The target is a VOC domain-containing protein from Bacillota: MELTKVLDGARFAQVGYVVRDLEKTKAAYAAILGCEEPQICTGGEYEVTKTRVFGRPAPGAECKMAFFNLPSGVQLELIEPNDAPSVWRDHLDRYGEGIHHIAFSVDNTDETVEKCLKMGMTVEQEGNYGDNSGRYVYLDAFDLLKCRVELLESFHE

The starting design is a 94-residue minibinder: GLFDARDPAARARARAEFRRRLEERLRRRGIRIAEEASPTAISPESYEEIFDGYFELMAGFLEGLGPVPLAEYERQMEDFLEKAELRVANLLAR

Backbone model:
């Protein structure tokens, strides 16, 4: 196995959590951080998100989310998934609540993924943001990086 | 040999194997498939939904790899069976 640089300019963007009760955890974070509670949002309509889980269309995979923007510029993302199969639901079922992933912003997700696959990582889930402003990919990077890694791309339209 | 998820006969055998092994895993946990209000019983409808969802994910994942050694098929079978088993256990723990 040969390692190549693939994130050598990527911005570390986010730490993501999966939780069972988004209202409760979002309130706790807001109180501790000393900020207003963020609005809850959803992933959006499948016609836009085109969510795929393990390479298959997954129109039933949905979640609620809340985002905190930290002073550093790093975002905390809290995710409460529904009951359908997804990388989020699997994490909750297997490990319980907690940190689900770290995320990096990249310019070209397809190119980055191709390199990651050659190093033995796999794509677990992907989709577009609900407003079609970008896309995400979750990679199983546990063998190499000891965590799940998400790639985030903003579309320039 | 090889396992090829694109072969309908192989896929059908895998589906039957997944069902047998999932039901055995649930039985070992003391979980029954039955229409009753019990913390150890999953309704047949919920069971089938979970079974179908996880089998189709496994089959789709394997299909994307093309023909794979039987050892790889077994690793994926074990992984997706565990996912489905945990899903049932978590549903009942609510």
């Amino acid at each position: 196995m040969e390692l190549t640089k693939v994130l050598d300019g990527a911005r570390f963007a986010q730490v993501g959590y999966v939780v069972r009760d988004l209202e409760k955890t979002k309130a706790a974070y807001a109180a501790i951080l000393g900020c207003e509670e963020p609005q809850i949002c959803t992933g959006g309509e499948y016609e836009v998100t085109k969510t795929r889980v393990f390479g298959r269309p997954a129109p039933g995979a949905e979640c609620k989310m809340a985002f905190f923007n930290l002073p550093s510029g790093v975002q905390l993302e809290l995710i409460e998934p529904n009951d359908a199969p997804s990388v989020w639901r699997d994490h909750l079922d297997r490990y319980g609540e907690g940190i689900h992933h770290i995320a990096f912003s990249v310019d070209n997700t397809d190119e980055t993924v191709e390199k990651c696959l050659k190093m033995g990582m796999t794509v677990e889930q992907e989709g577009n943001y609900g407003d079609n402003s970008g896309r995400y990919v979750y990679l199983d990077a546990f063998d190499l990086l000891k965590c799940r890694v998400e790639l985030l791309e903003s579309f320039h339209e | 040999g090889l396992f090829d998820a694109r072969d309908p006969a192989a896929r059908a055998r895998a589906r039957a194997e997944f069902r047998r092994r999932l039901e055995e895993r649930l039985r070992r946990r003391g979980i029954r498939i039955a229409e009753e209000a019990s913390p150890t019983a999953i309704s047949p409808e919920s069971y089938e939904e979970i079974f179908d969802g996880y089998f189709e994910l496994m089959a789709g994942f394997l299909e994307g790899l093309g023909p794979v050694p039987l050892a790889e098929y077994e690793r994926q079978m074990e992984d997706f069976l565990e996912k489905a088993e945990l899903r049932v256990a978590n549903l009942l723990a609510r």

The site combines target loop residues R20, V53 to R56, D83 and P85, helical residues R89, D90, D93 and R94, and the strand from T122 to E124. The binder faces it mainly with its second and third helices. Every structure and outcome here is computed, and none is a laboratory measurement. Each variant is compared with the parent, the best design so far.

Give me a call on G53T, G60A and K83L: keep, cut, or indifferent? The glycines graze target P85 and R56, respectively, while K83 rests on target F54 and pairs with D90 near R94. Cut; predicted binding worsens. No reliable pose emerges. Losing the salt bridge may matter, but the edits cannot be separated.

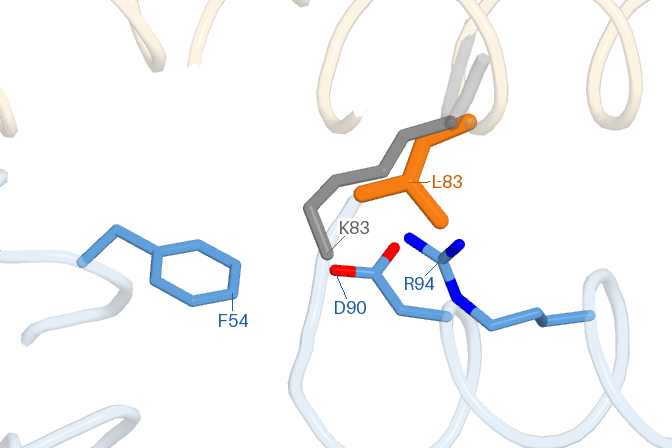
K83L beside target F54, D90 and R94, with the old side chain gray, the new one orange and target residues blue. Throughout, dashed lines are the polar contacts of just the one model drawn; only those that persist from model to model count as bonds in the text.

Does Y54H with R87F improve binding, or is it a liability? Binder Y54 lies against target P85, while R87 bridges target D83 and D93 and leans on R89. The pair is a large predicted liability. The binder's placement becomes uncertain, possibly because phenylalanine cannot pair with either aspartate.

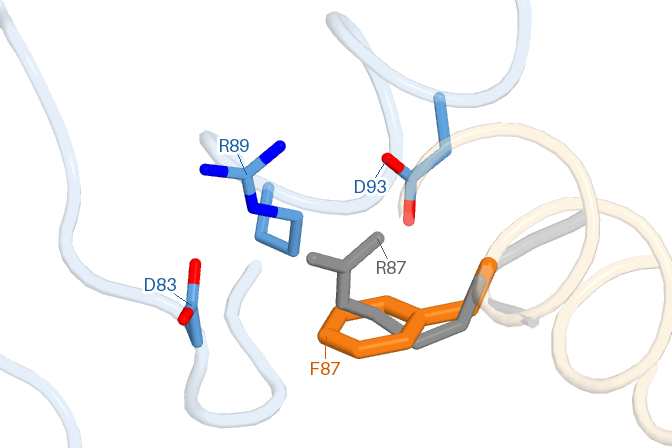
R87F laid onto the parent's pose, with target D83, R89 and D93.

What would you expect from L57E? The leucine nestles among target V53, F54, R56 and P85. Expect much weaker binding. No dependable pose is found, perhaps because a charged carboxylate is costly to bury among largely nonpolar neighbours.

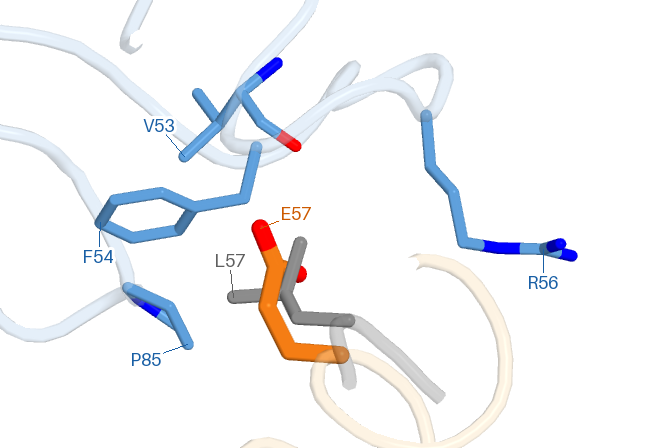
L57E among target V53, F54, R56 and P85.

Would you keep or cut K83E, which reverses the charge of the lysine touching target F54 and D90? Cut; predicted binding falls sharply. The complex is left unresolved. Attraction to D90 probably turns into repulsion, which nearby target R94 does not appear to offset.

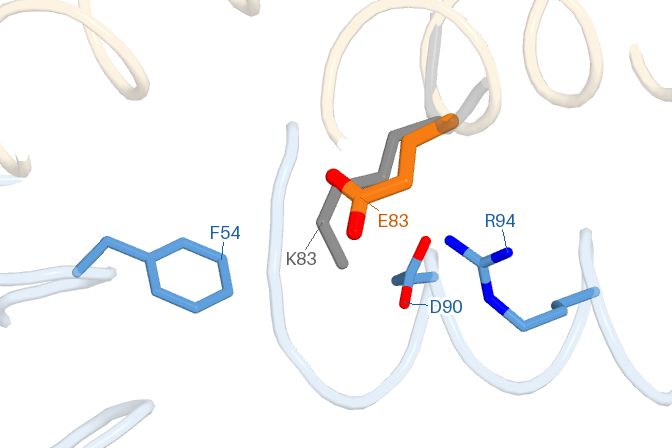
K83E laid onto the parent's pose, with target F54, D90 and R94.

Do G60S and K83R help or hurt? G60 only brushes target R56, and K83 holds the salt bridge to target D90. They greatly improve predicted binding, and both enter the parent. S60 hydrogen-bonds to the backbone of target F54 and R56, while R83 preserves the lysine's contacts. Binder Y54 gains a hydrogen bond to target D90, and F61 reaches target T122 and bonds backbone to backbone with F54, though R87 no longer nestles against target D93. The added hydrogen bonds plausibly help, but neither edit can take sole credit.

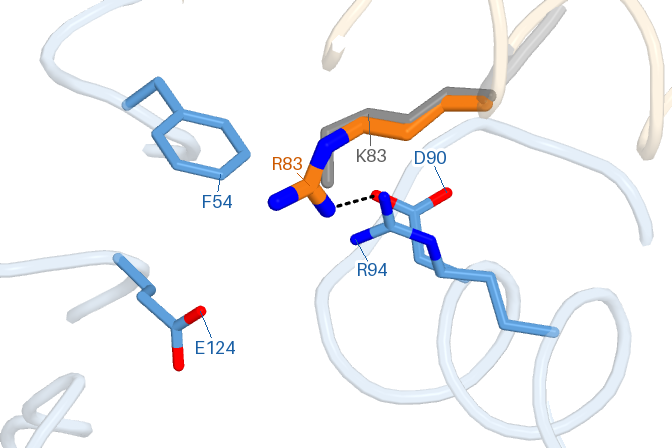
K83R with target F54, D90, R94 and E124.

What should happen with R13E, L57A and E82D? R13 has no lasting target contact, L57 sits against the loop around target F54, and E82 pairs with target R94. Expect far weaker binding. The pose becomes unreliable. Shorter side chains might leave a gap at the loop or strain the salt bridge.

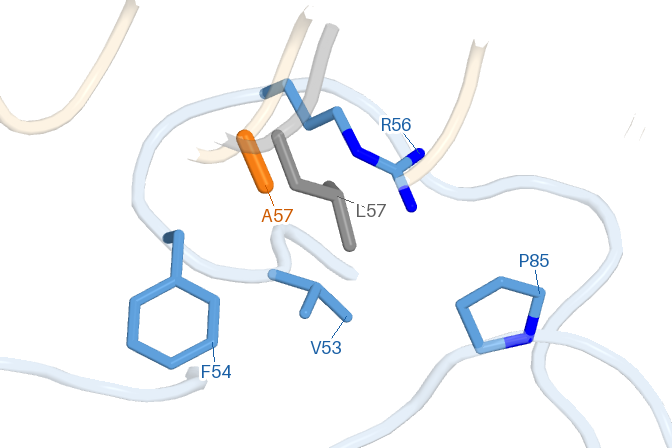
L57A among target V53, F54, R56 and P85.

What is your call on E56D with E82R? These glutamates form salt bridges with target R56 and R94, respectively. Cut; modelled binding is much worse. No clear arrangement emerges. R82 would face another positive charge, and the shorter D56 may struggle to reach its partner.

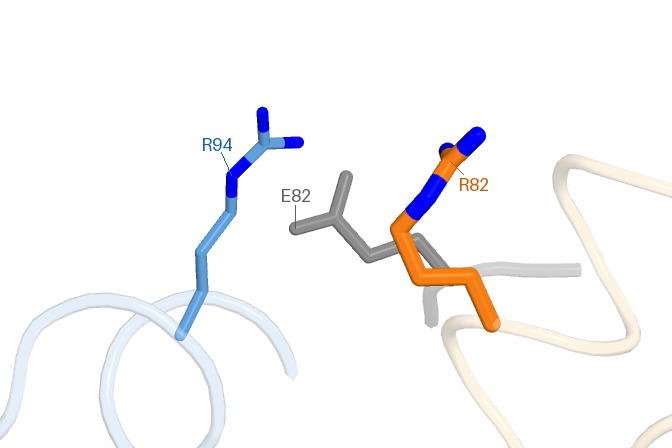
E82R beside target R94.

Is R87K an improvement or a liability? The arginine pairs with target D83 and D93, bonds to the D83 backbone and rests on R89. It is a severe predicted liability. The binder has no dependable placement despite keeping its charge. Arginine's broad guanidinium group can probably span partners that lysine's single amino group cannot.

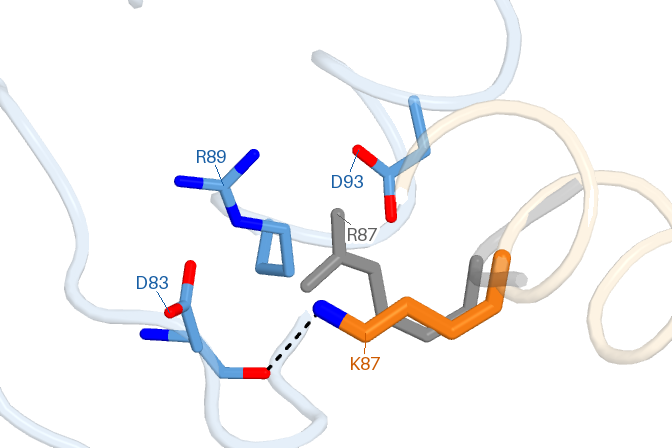
R87K with target D83, R89 and D93.

What do you anticipate for F61M? The ring lies against target F54 and T122, and its backbone bonds to F54. Expect much weaker binding. Methionine still touches F54, but the T122 contact and backbone bond disappear, as does the bond from binder S60 to target R56. A rigid ring may hold this region in place better than a flexible chain.

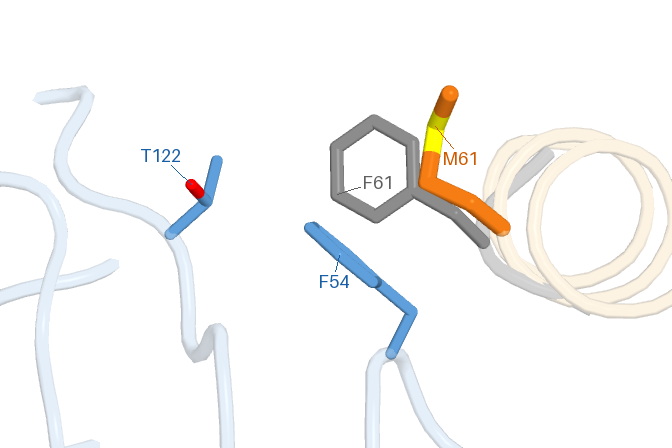
F61M beside target F54 and T122.

Keep or cut Q76R, where the glutamine makes no persistent target contact? Keep; predicted binding improves, and R76 joins the parent. It just grazes target T122, and a backbone hydrogen bond appears between binder D79 and target R94. These small changes do not clearly explain the gain.

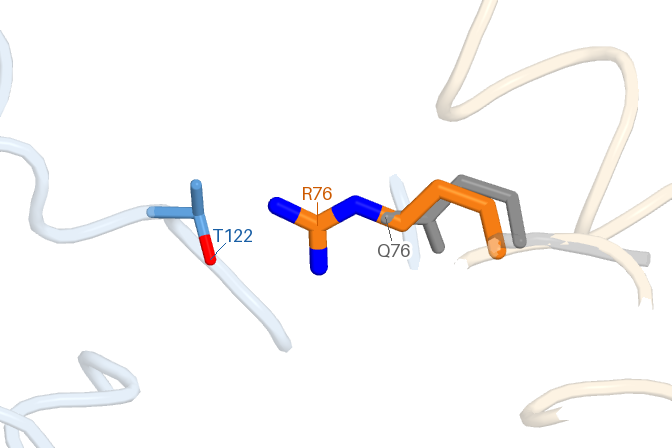
Q76R near target T122.

Does A12E, at a first-helix position with no regular target contact, help or harm? Neither; predicted binding is about the same, and the parent stands. The glutamate also stays clear of the target, which probably explains the indifference.

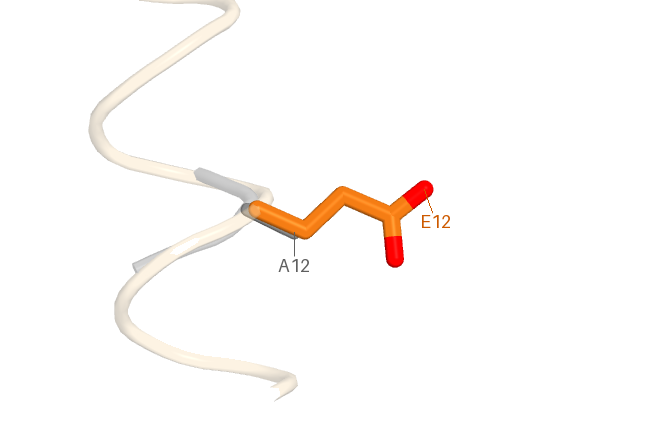
A12E, with no target residue close enough to be drawn.

What would you expect from A12E together with P44K and L57N? Neither A12 nor P44 engages the target, while L57 touches target V53, F54, R56 and P85. Expect stronger binding; all three are carried forward. N57 stays against F54 and hydrogen-bonds to R56, while E12 and K44 make no lasting contact. Binder E56 loses its salt bridge, and the backbone bond involving D79 goes too. A neutral amide may suit this partly polar spot, or replacing proline may steady the second helix. Their shares are unknown.

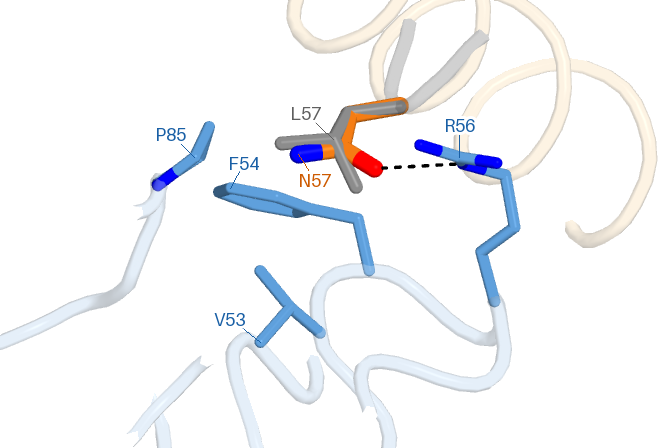
L57N among target V53, F54, R56 and P85.

How would you call F61Y with R87L? F61 touches target F54 and T122, and R87 bridges target D83 and D93. Cut; predicted binding drops steeply. Y61 retains the ring's contacts, while L87 lies against target P85 and R89. Binder N90 gains a hydrogen bond to target D93 and L91 meets target D83, but binder R83 slips off target R94. The lost salt bridges are the likelier cause, although the tyrosine is not tested alone.

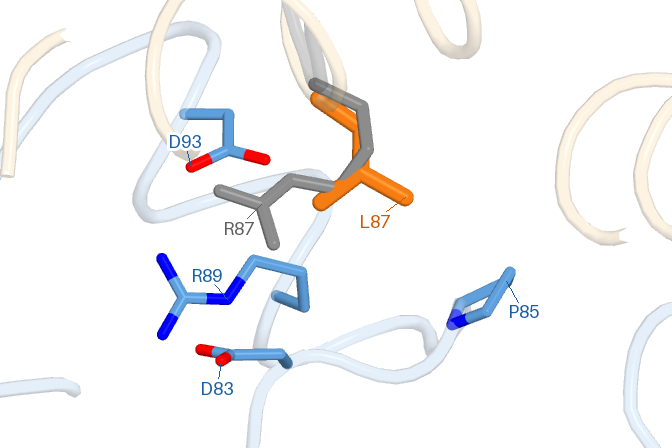
R87L with target D83, P85, R89 and D93.

Are D79N and R87Q an asset or a liability? D79 pairs with target R94, and R87 with target D83 and D93. They are a major predicted liability. No trustworthy pose results. Amides can hydrogen-bond, but probably cannot replace the charge pairing at these positions.

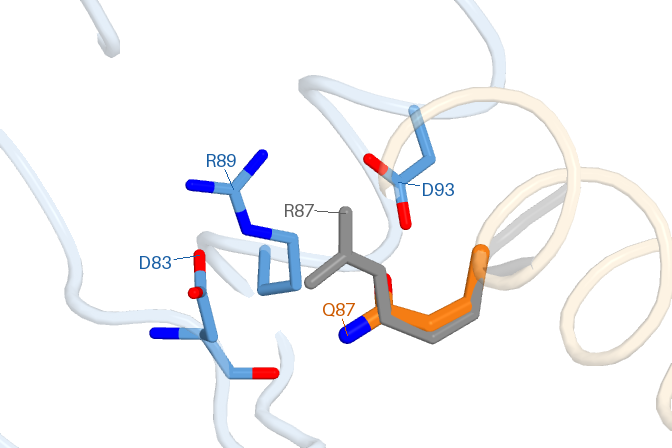
R87Q laid onto the parent's pose, with target D83, R89 and D93.

What would N57D, F61L and L86V do? N57 touches target F54 and bonds to R56, F61 meets target F54 and T122, and L86 rests on target D93 and R94. Expect weaker binding. All three keep their neighbours, and D57 forms a salt bridge with R56. However, binder R87 loses its pairing with target D83 and trades R89 for P85, and binder R83 packs less against target D90. Despite a new bond from binder N90 to target D93, this suggests a less favorable seating, with no single edit clearly responsible.

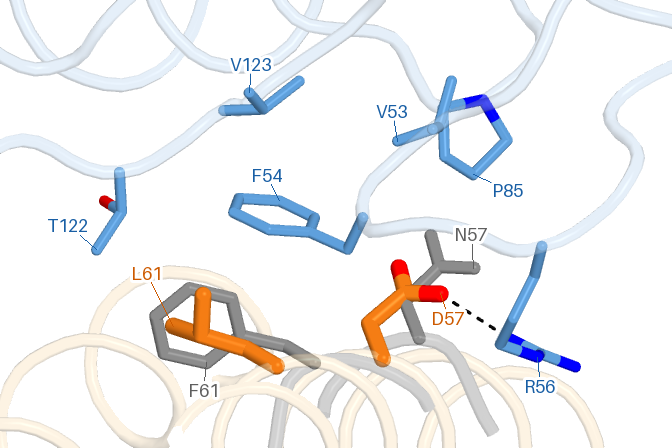
N57D and F61L with target V53, F54, R56, P85, T122 and V123.

The best design overall carries A12E, P44K, L57N, G60S, Q76R and K83R: GLFDARDPAARERARAEFRRRLEERLRRRGIRIAEEASPTAISKESYEEIFDGYFENMASFLEGLGPVPLAEYERRMEDFLERAELRVANLLAR

Its interface is modelled with confidence, and its predicted binding is far better than that of the starting design.

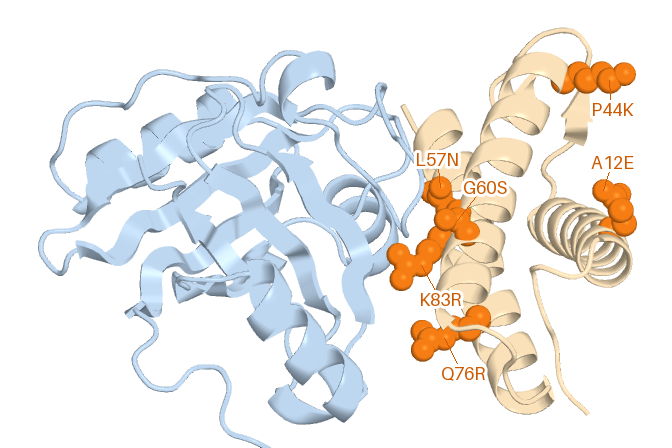
The final complex, with the target pale blue, the binder pale orange and side chains that differ from the start as orange spheres.

So what does this target want? Around target F54, the predictions favor phenylalanine at binder position 61, alongside the untested F80. They also favor serine at 60 and asparagine at 57 for hydrogen bonds to that loop, though both arrived with other edits. Binder Y54 meets target P85 and D90, and L86 rests on target D93 and R94.

On the charged face, the predictions favor arginine at binder 87 for target D83 and D93, a positive side chain at 83 for target D90, and the acids D79 and E82 for target R94. Arginine at 76 is favored for less obvious reasons. They argue against glutamate at 57 or 83, methionine at 61, and replacing R87, even with lysine.